Shaping a nanobody against a phosphoribosyltransferase domain

The starting design is a nanobody that sits mainly against a loop of its target, a phosphoribosyltransferase domain-containing protein. Every structure and binding outcome here, however plausible, is computed rather than measured.

Target sequence: MTVEKRYLTADELLADSFRLANLILDAGFRPTHIVGIWRGGAPVGIAVQELLEYHGVRADHIAIRTASYTGIDRQEPEVRVYSLGYLIDTLEPTDRLLVIDDVFDSGRSIDAFLRELRARCRHNTPDTIRIATVYYKPARTKVPLKPDFYVHRTDEWLVFPHEIDGLSQEEIRRHKPDAALILREH

Starting nanobody: QVQLQESGGGLVQPGGSLRLSCAASGFTFSEEIMSWVRQAPGEGREWVSSIVPSGDYSYYADSVKGRFTIARDNVKNTLYLLMDSLKSDDTAVYYCAKDPYYYSTTKDFVYWGQGTQVTVSS

The two are predicted to dock like this:
């Protein structure tokens, strides 16, 4: 029996990223720095940054990468955080950091980012940090965090527009608008 | 509109047990992280424990790990703290809290109740 998936379009994700930015503006939050969690947080973060800047909220912005692995002696996956150098060098306590991802499910990537950021920034850690995601899956949450801003709450298995790894050729043909391009047919 | 009401505190001897309850209303309880926070006289608030919305994962301060158990009933919208092997250092007012972060760099607790007193004395 296959698990039901919901295939998101690029147009849906872009529109929802603008909705996410509007939630941030409506709350009166004016970030000084935006961090997109690579990969899904990058396209969302771009759209959010664009809309915020259009409305007079200028923020420095960068993507950072996390990776999950299980060590030989570990019972739980460990998340490693890469490429924090710029943030460590530039952040100050008075900064307002916005962390962006496409979905908050387990929350492990954002939790790992926040723990590493605090450990390395120490007294320079921003006093204000907010989390924004397009999707929130509270039933899947494994850390004591939740997004401050989210557009949709869901329990569904989501396939984002950029995700093709692990999809069968049949899934791609059925659900991706550019199947011939993706499969290199002609 | 968020309402949190703690109960179950009292006077207990060292080594004793108590079960705290928190009745919640005014929000979708089953979608929120819930926490217990305590405050001893003359001290700041100390995070004690948190539980994820599903109830499947729980987190504890080192000072209470192995002695306290957090649980939730998403049907009754109730949060629990089972306290065993109580010590004098556990004497405090215990608060039920919605949306707390244990990182000091994020927004602190949004709402908490009036608290329930736990006193551990010989």
């Amino acid at each position: 029996m296959t698990v039901e998936k919901r295939y998101l379009t690029a147009d849906e994700l872009l529109a929802d990223s603008f909705r996410l930015a509007n939630l941030i503006l409506d709350a009166g939050f004016r970030p000084t720095h935006i961090v997109g969690i690579w990969r899904g947080g990058a396209p969302v973060g771009i759209a959010v940054q664009e809309l915020l800047e259009y409305h007079g909220v200028r923020a420095d912005h960068i993507a950072i990468r996390t990776a999950s692995y299980t060590g030989i002696d570990r019972q739980e996956p460990e998340v490693r955080v890469y490429s924090l150098g710029y943030l460590i060098d530039t952040l100050e306590p008075t900064d307002r950091l916005l962390v962006i991802d496409d979905v908050f499910d387990s929350g492990r990537s954002i939790d790992a980012f926040l723990r590493e950021l605090r450990a390395r920034c120490r007294h320079n850690t921003p006093d204000t940090i907010r989390i924004a995601t397009v999707y929130y899956k509270p039933a899947r949450t494994k850390v004591p965090l939740k997004p401050d801003f989210y557009v949709h709450r869901t329990d569904e298995w989501l396939v984002f527009p950029h995700e093709i790894d692990g999809l069968s050729q049949e899934e791609i043909r059925r659900h991706k608008p550019d199947a011939a391009l993706i499969l290199r047919e002609h | 509109q968020v309402q949190l009401q703690e109960s179950g505190g009292g006077l207990v001897q060292p080594g004793g047990s108590l079960r705290l309850s928190c009745a919640a209303s005014g929000f979708t309880f089953s979608e929120e992280i819930m926490s217990w926070v305590r405050q001893a006289p003359g001290e700041g608030r100390e995070w004690v424990s948190s539980i994820v919305p599903s109830g499947d994962y729980s987190y504890y301060a080192d000072s209470v790990k192995g002695r306290f158990t957090i649980a939730r009933d998403n049907v009754k919208n109730t949060l629990y703290l089972l306290m065993d092997s109580l010590k004098s250092d556990d004497t405090a007012v215990y608060y039920c809290a919605k949306d707390p972060y244990y990182y000091s760099t994020t927004k602190d607790f949004v709402y908490w109740g009036q608290g329930t007193q736990v006193t551990v004395s010989s």

Numbering is sequential along each chain and follows no antibody scheme. In the binder's CDR1, E31 forms a salt bridge with target R153, while E32 pairs with target K146. Binder I33, the CDR2 residues V52, P53, Y57 and Y59, and Y103 of CDR3 lie along the target stretch from P138 to L145. Each variant is built on the best design so far, called the parent, and compared with it.

If Y57R+Y103L+T105L were made, would you expect a stronger or weaker binder?

Prediction: Much weaker. In the parent, Y57 rests on target K142, Y103 covers target L145, and T105 grazes target D127 and T128. The variant cannot be placed reliably. Losing two aromatic contacts may be the cause, but no single edit can be blamed.

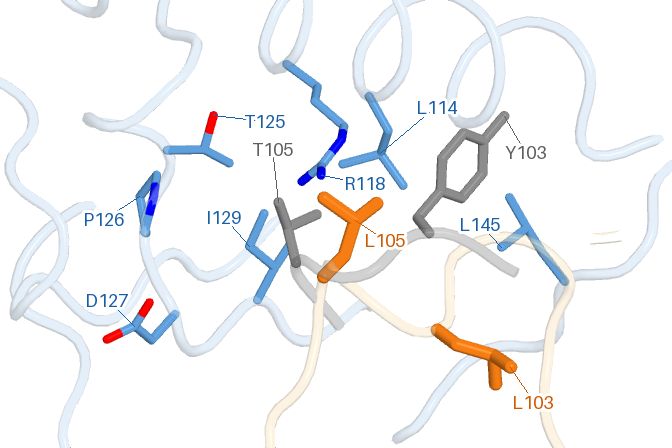
T105L and Y103L near target D127, I129 and L145, with old side chains gray, new ones orange and target residues blue. The close-ups each come from a single predicted structure, whose polar contacts are dashed; some don't hold up in repeat predictions, and the text doesn't count them.

Is V52N harmful or helpful to the complex?

Prediction: Very harmful. Binder V52 nestles against target T141, K142 and V143, and with asparagine no convincing pose emerges. A polar amide probably fits poorly where this arrangement of CDR2 uses a compact hydrophobic group.

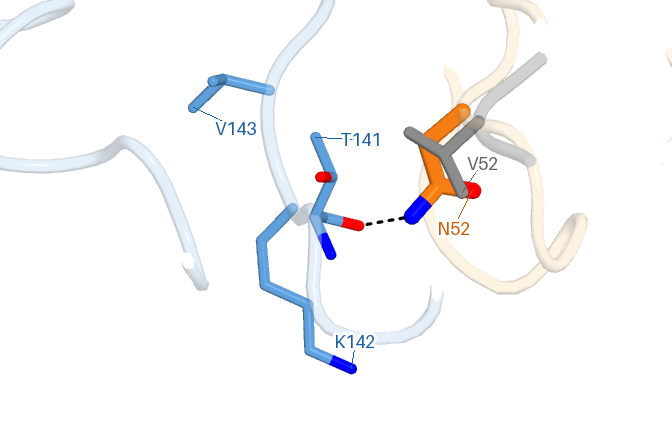
V52N beside target T141, K142 and V143.

Gain, loss or no change from I33V?

Prediction: Gain, and this variant becomes the parent. Binder I33 touches target P144 and L145, whereas valine, one carbon smaller, touches only P144. Binder P100 now meets target L145, so the trim may let CDR3 settle closer.

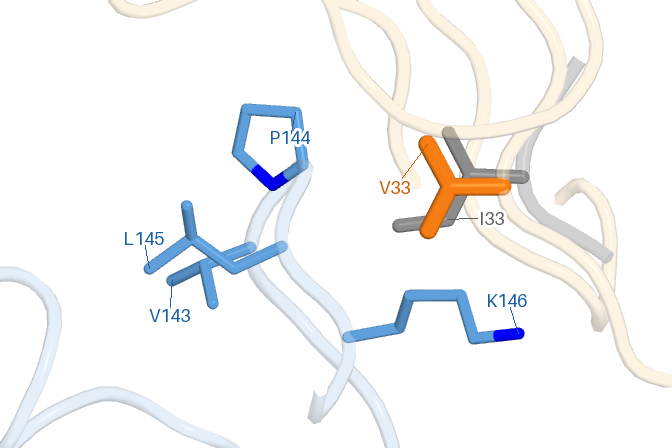
I33V beside target P144 and L145.

Say we engineer V52S into the binder. Gain, loss or no real change in binding?

Prediction: A large loss. The variant has no dependable pose. Serine is smaller and more polar than valine, and as a lone edit it probably cannot replace the packing against target T141, K142 and V143.

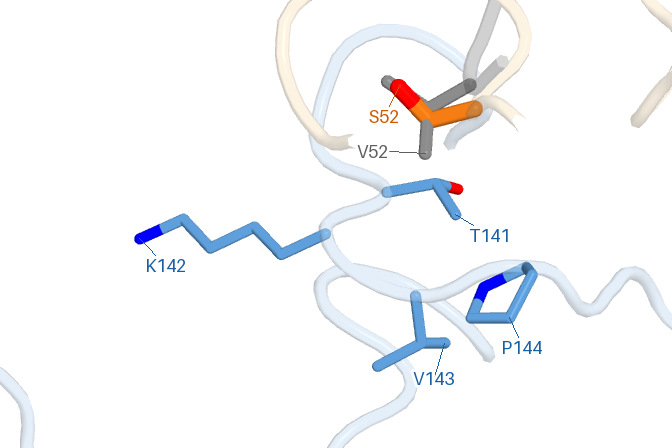
V52S beside target T141 through P144.

Does the P53F+Y57F+P100M variant hold on to the target more tightly?

Prediction: Seemingly not; its grip loosens sharply. In the parent, P53 lies against target P138 and T141, Y57 against target K142, and P100 against target P144 through K146. No trustworthy placement remains. Replacing two rigid prolines with bulkier residues could distort the loops, though the edits' effects cannot be separated.

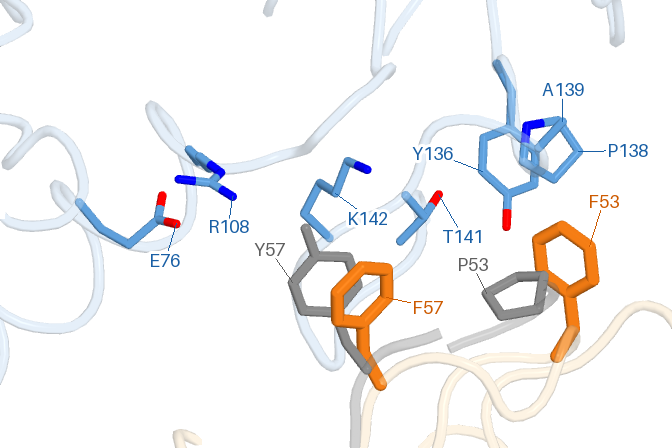
P53F and Y57F near target P138, T141 and K142.

Would you keep the E31D variant or drop it?

Prediction: Keep it; computed binding improves, making it the parent. Like glutamate, aspartate forms the salt bridge to target R153, leans on target P138 and R153, and hydrogen bonds through its backbone to target Y136. The shorter acid may hold these with less flexibility. The contacts alone do not explain the gain, since binder D99 loses a salt bridge to target K146 and binder P100 eases off target P144.

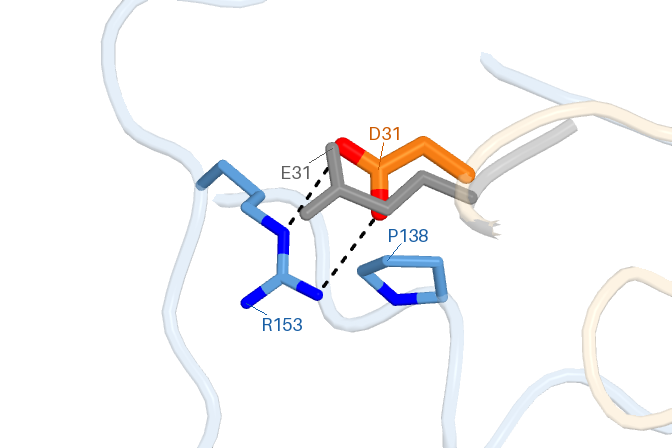
E31D beside target P138 and R153.

If V52S were made in this new parent, would you expect a stronger or weaker binder?

Prediction: Much weaker. Serine only brushes target T141, giving up valine's fit against T141, K142 and V143. Binder P100 regains target P144, which apparently does not compensate.

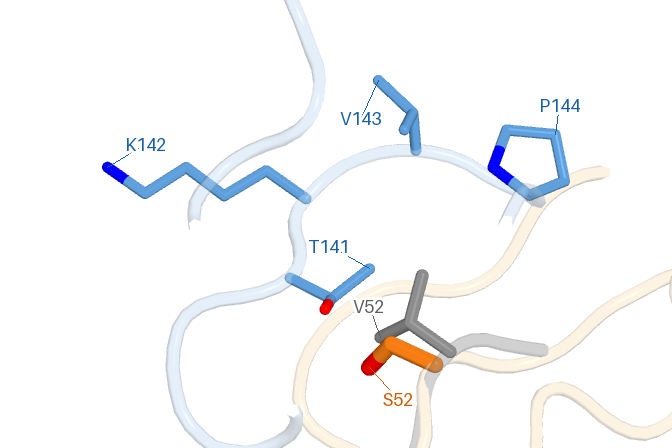
V52S with target T141, K142, V143 and P144.

Is S58A harmful or helpful to the complex?

Prediction: Neither; roughly neutral, so the parent stays. This CDR2 position lies between two contacting tyrosines, but neither serine nor alanine engages the target consistently.

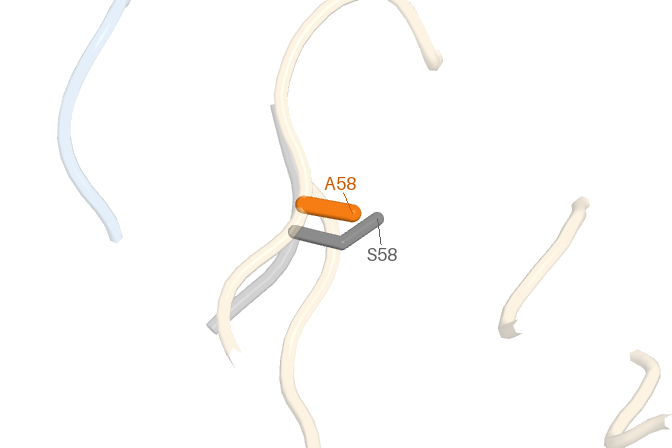
S58A, with no target residue near enough to draw.

Gain, loss or no change from P53L?

Prediction: A large loss. Binder P53 fits against target P138 and T141, and the leucine variant finds no reliable seat. With the rest of the parent unchanged, CDR2 probably depends on proline's compact, rigid ring.

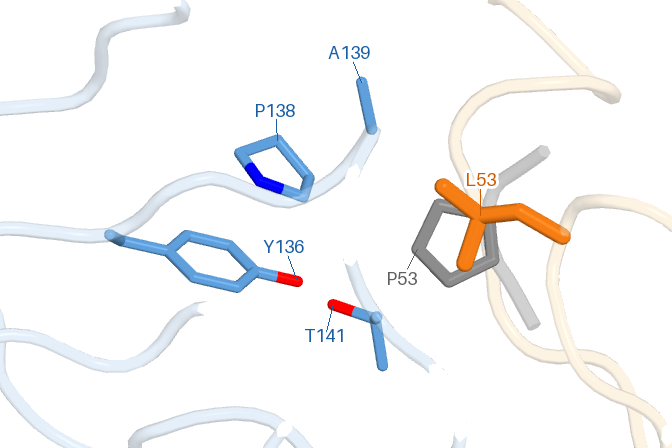
P53L beside target Y136, P138 and T141.

Say we engineer S58A+Y101S+V110A into the binder. Gain, loss or no real change in binding?

Prediction: No real change, and the edits are not carried forward. Binder position 58 and CDR3 positions 101 and 110 lack lasting target contacts before and after, which probably explains why even losing a ring is tolerated in this pose.

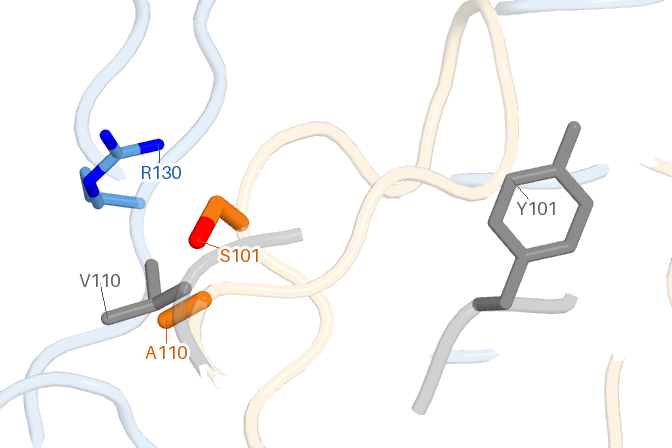
Y101S and V110A with target R130, the old binder laid onto the new pose.

Does the F109G variant hold on to the target more tightly?

Prediction: Seemingly not; its grip stays similar, and the parent stands. Neither phenylalanine nor glycine keeps in touch with the target at this CDR3 position. Binder T105 gains a hydrogen bond to the backbone of target I129, without evident benefit.

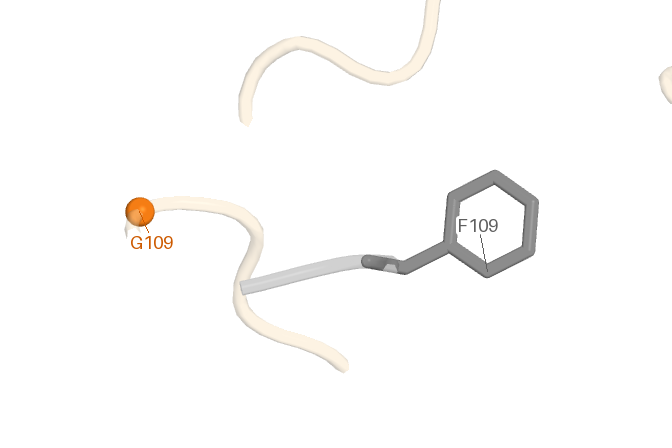
F109G, with the old binder laid onto the new pose and no target residue near enough to draw.

Would you keep the S50T+S54D+T105V variant or drop it?

Prediction: Drop it; computed binding suffers. Binder T50 presses on target P144, which serine only skimmed, and position 54 grazes target A139 either way. Valine at 105 meets target I129 but gives up threonine's packing and hydrogen bond at target D127, while binder V33 loses a contact it has with target L145 in this parent. These losses may outweigh the new packing, though no edit is isolated.

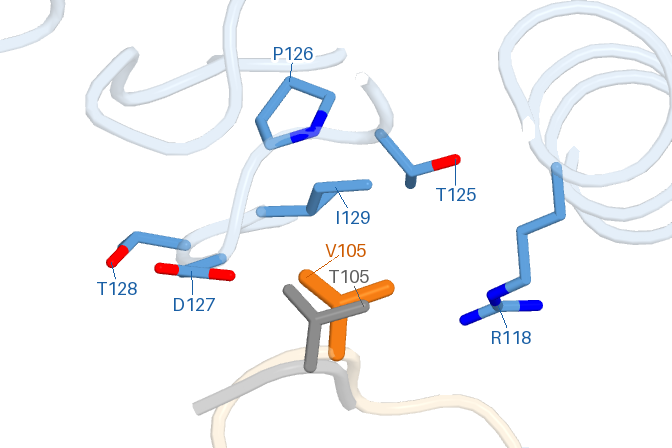
T105V beside target D127, T128 and I129.

If D31Y+P53L+Y59A were made, would you expect a stronger or weaker binder?

Prediction: Much weaker, with no credible pose. The edits remove the acid that pairs with target R153, the proline against target P138 and T141, and the tyrosine that covers target V143 and P144 while hydrogen bonding to the backbone of K142. P53L alone is very damaging in this parent, so the cost of the other two is unclear.

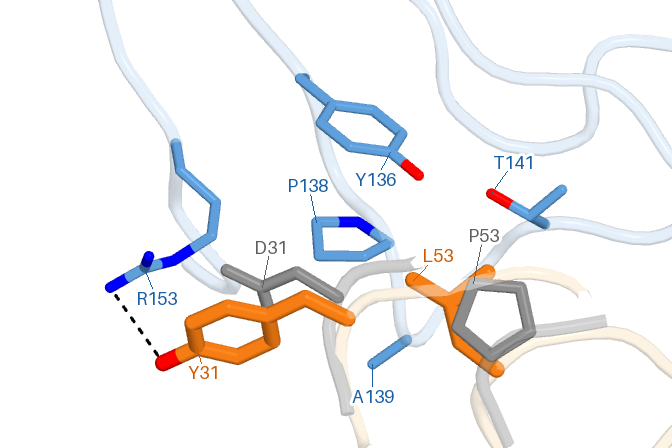
D31Y and P53L near target P138, T141 and R153.

Is V52S+P53L+P100A harmful or helpful to the complex?

Prediction: Helpful, and this variant becomes the parent. The pose shifts. Binder S52 rests on target P144 instead of T141 through K142 and V143, L53 only brushes target Y136 and P138, and A100 loses proline's faint touch on target P144 and K146. Binder D31 moves its backbone hydrogen bond from target Y136 to K146 and stops leaning on P138 and R153, while binder S50 gains target P144 and binder Y57 gains target V143. V52S and P53L each fare badly alone, so the combination probably permits a different seating. No variant isolates the part P100A plays.

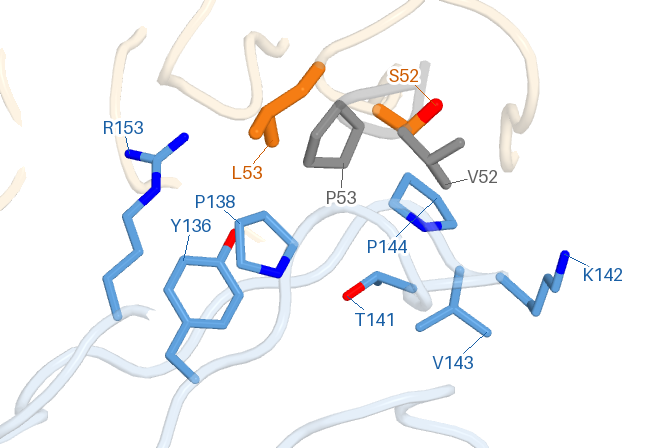
V52S and P53L near target Y136, P138 and P144.

Gain, loss or no change from D31Y?

Prediction: No change, so aspartate stays. Tyrosine keeps the backbone hydrogen bond to target K146 and trades the salt bridge with target R153 for packing against it. An aromatic ring beside arginine may roughly repay the lost charge pair.

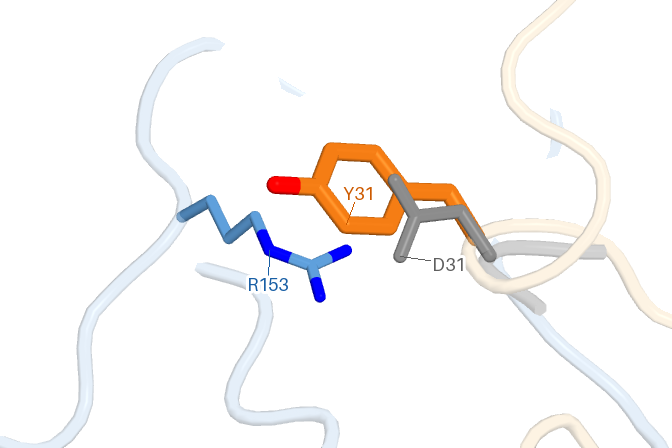
D31Y beside target R153.

Say we engineer L53I into the binder. Gain, loss or no real change in binding?

Prediction: No real change, so leucine stays. Both isomers only skim target Y136 and P138, so their branching probably matters little in this pose.

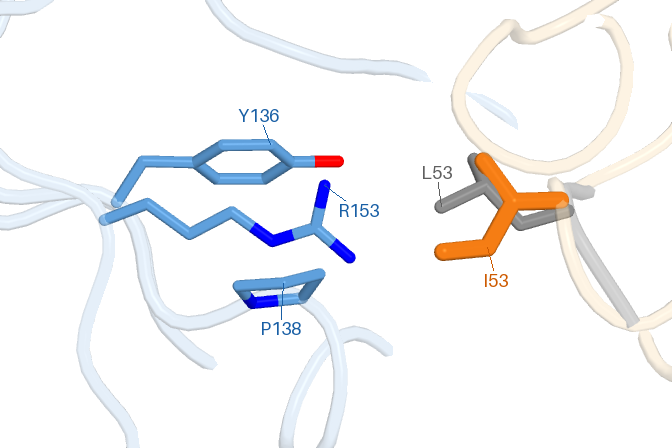
L53I near target Y136, P138 and R153.

The best design overall is E31D+I33V+V52S+P53L+P100A. It is predicted to bind far better than the start, with a confidently modelled interface.

Final nanobody: QVQLQESGGGLVQPGGSLRLSCAASGFTFSDEVMSWVRQAPGEGREWVSSISLSGDYSYYADSVKGRFTIARDNVKNTLYLLMDSLKSDDTAVYYCAKDAYYYSTTKDFVYWGQGTQVTVSS

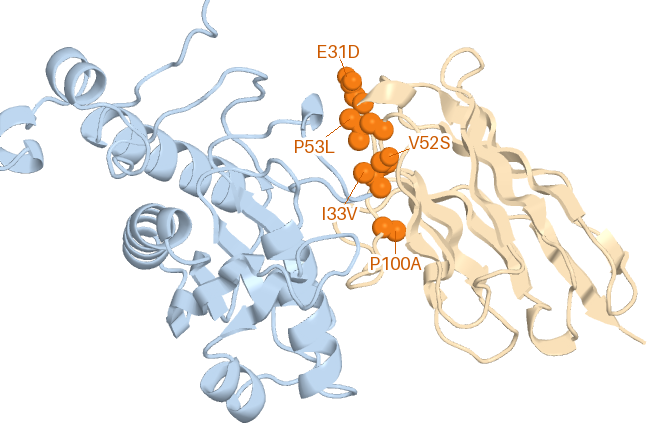
The final complex, with the target pale blue, the binder pale orange and side chains that differ from the start as orange spheres.

The predictions favor a binder that surrounds the target loop from K142 to K146. Small side chains at binder positions 33, 50 and 52 fit against target P144, while binder Y57, Y59 and Y101 cover target K142 through L145. Binder E32 supplies an acid for target K146, and position 31 meets target R153 about equally well with aspartate or tyrosine.

CDR3 broadens the final modelled interface. Binder Y102 hydrogen bonds to target D111 and R118, binder Y103 lies on target L114 and I129, and the small polar S104 and T106 hydrogen bond to target R130. Binder F109 rests on target F29 and R130, so it and Y101, dispensable in the earlier pose, may no longer be.

The predictions disfavor a lone polar replacement of V52 or a lone leucine for P53 in the earlier pose, and combinations that strip contacting tyrosines also fare badly. Serine at 52 and leucine at 53 are favored only in the combination with alanine at 100, so these positions are best designed together.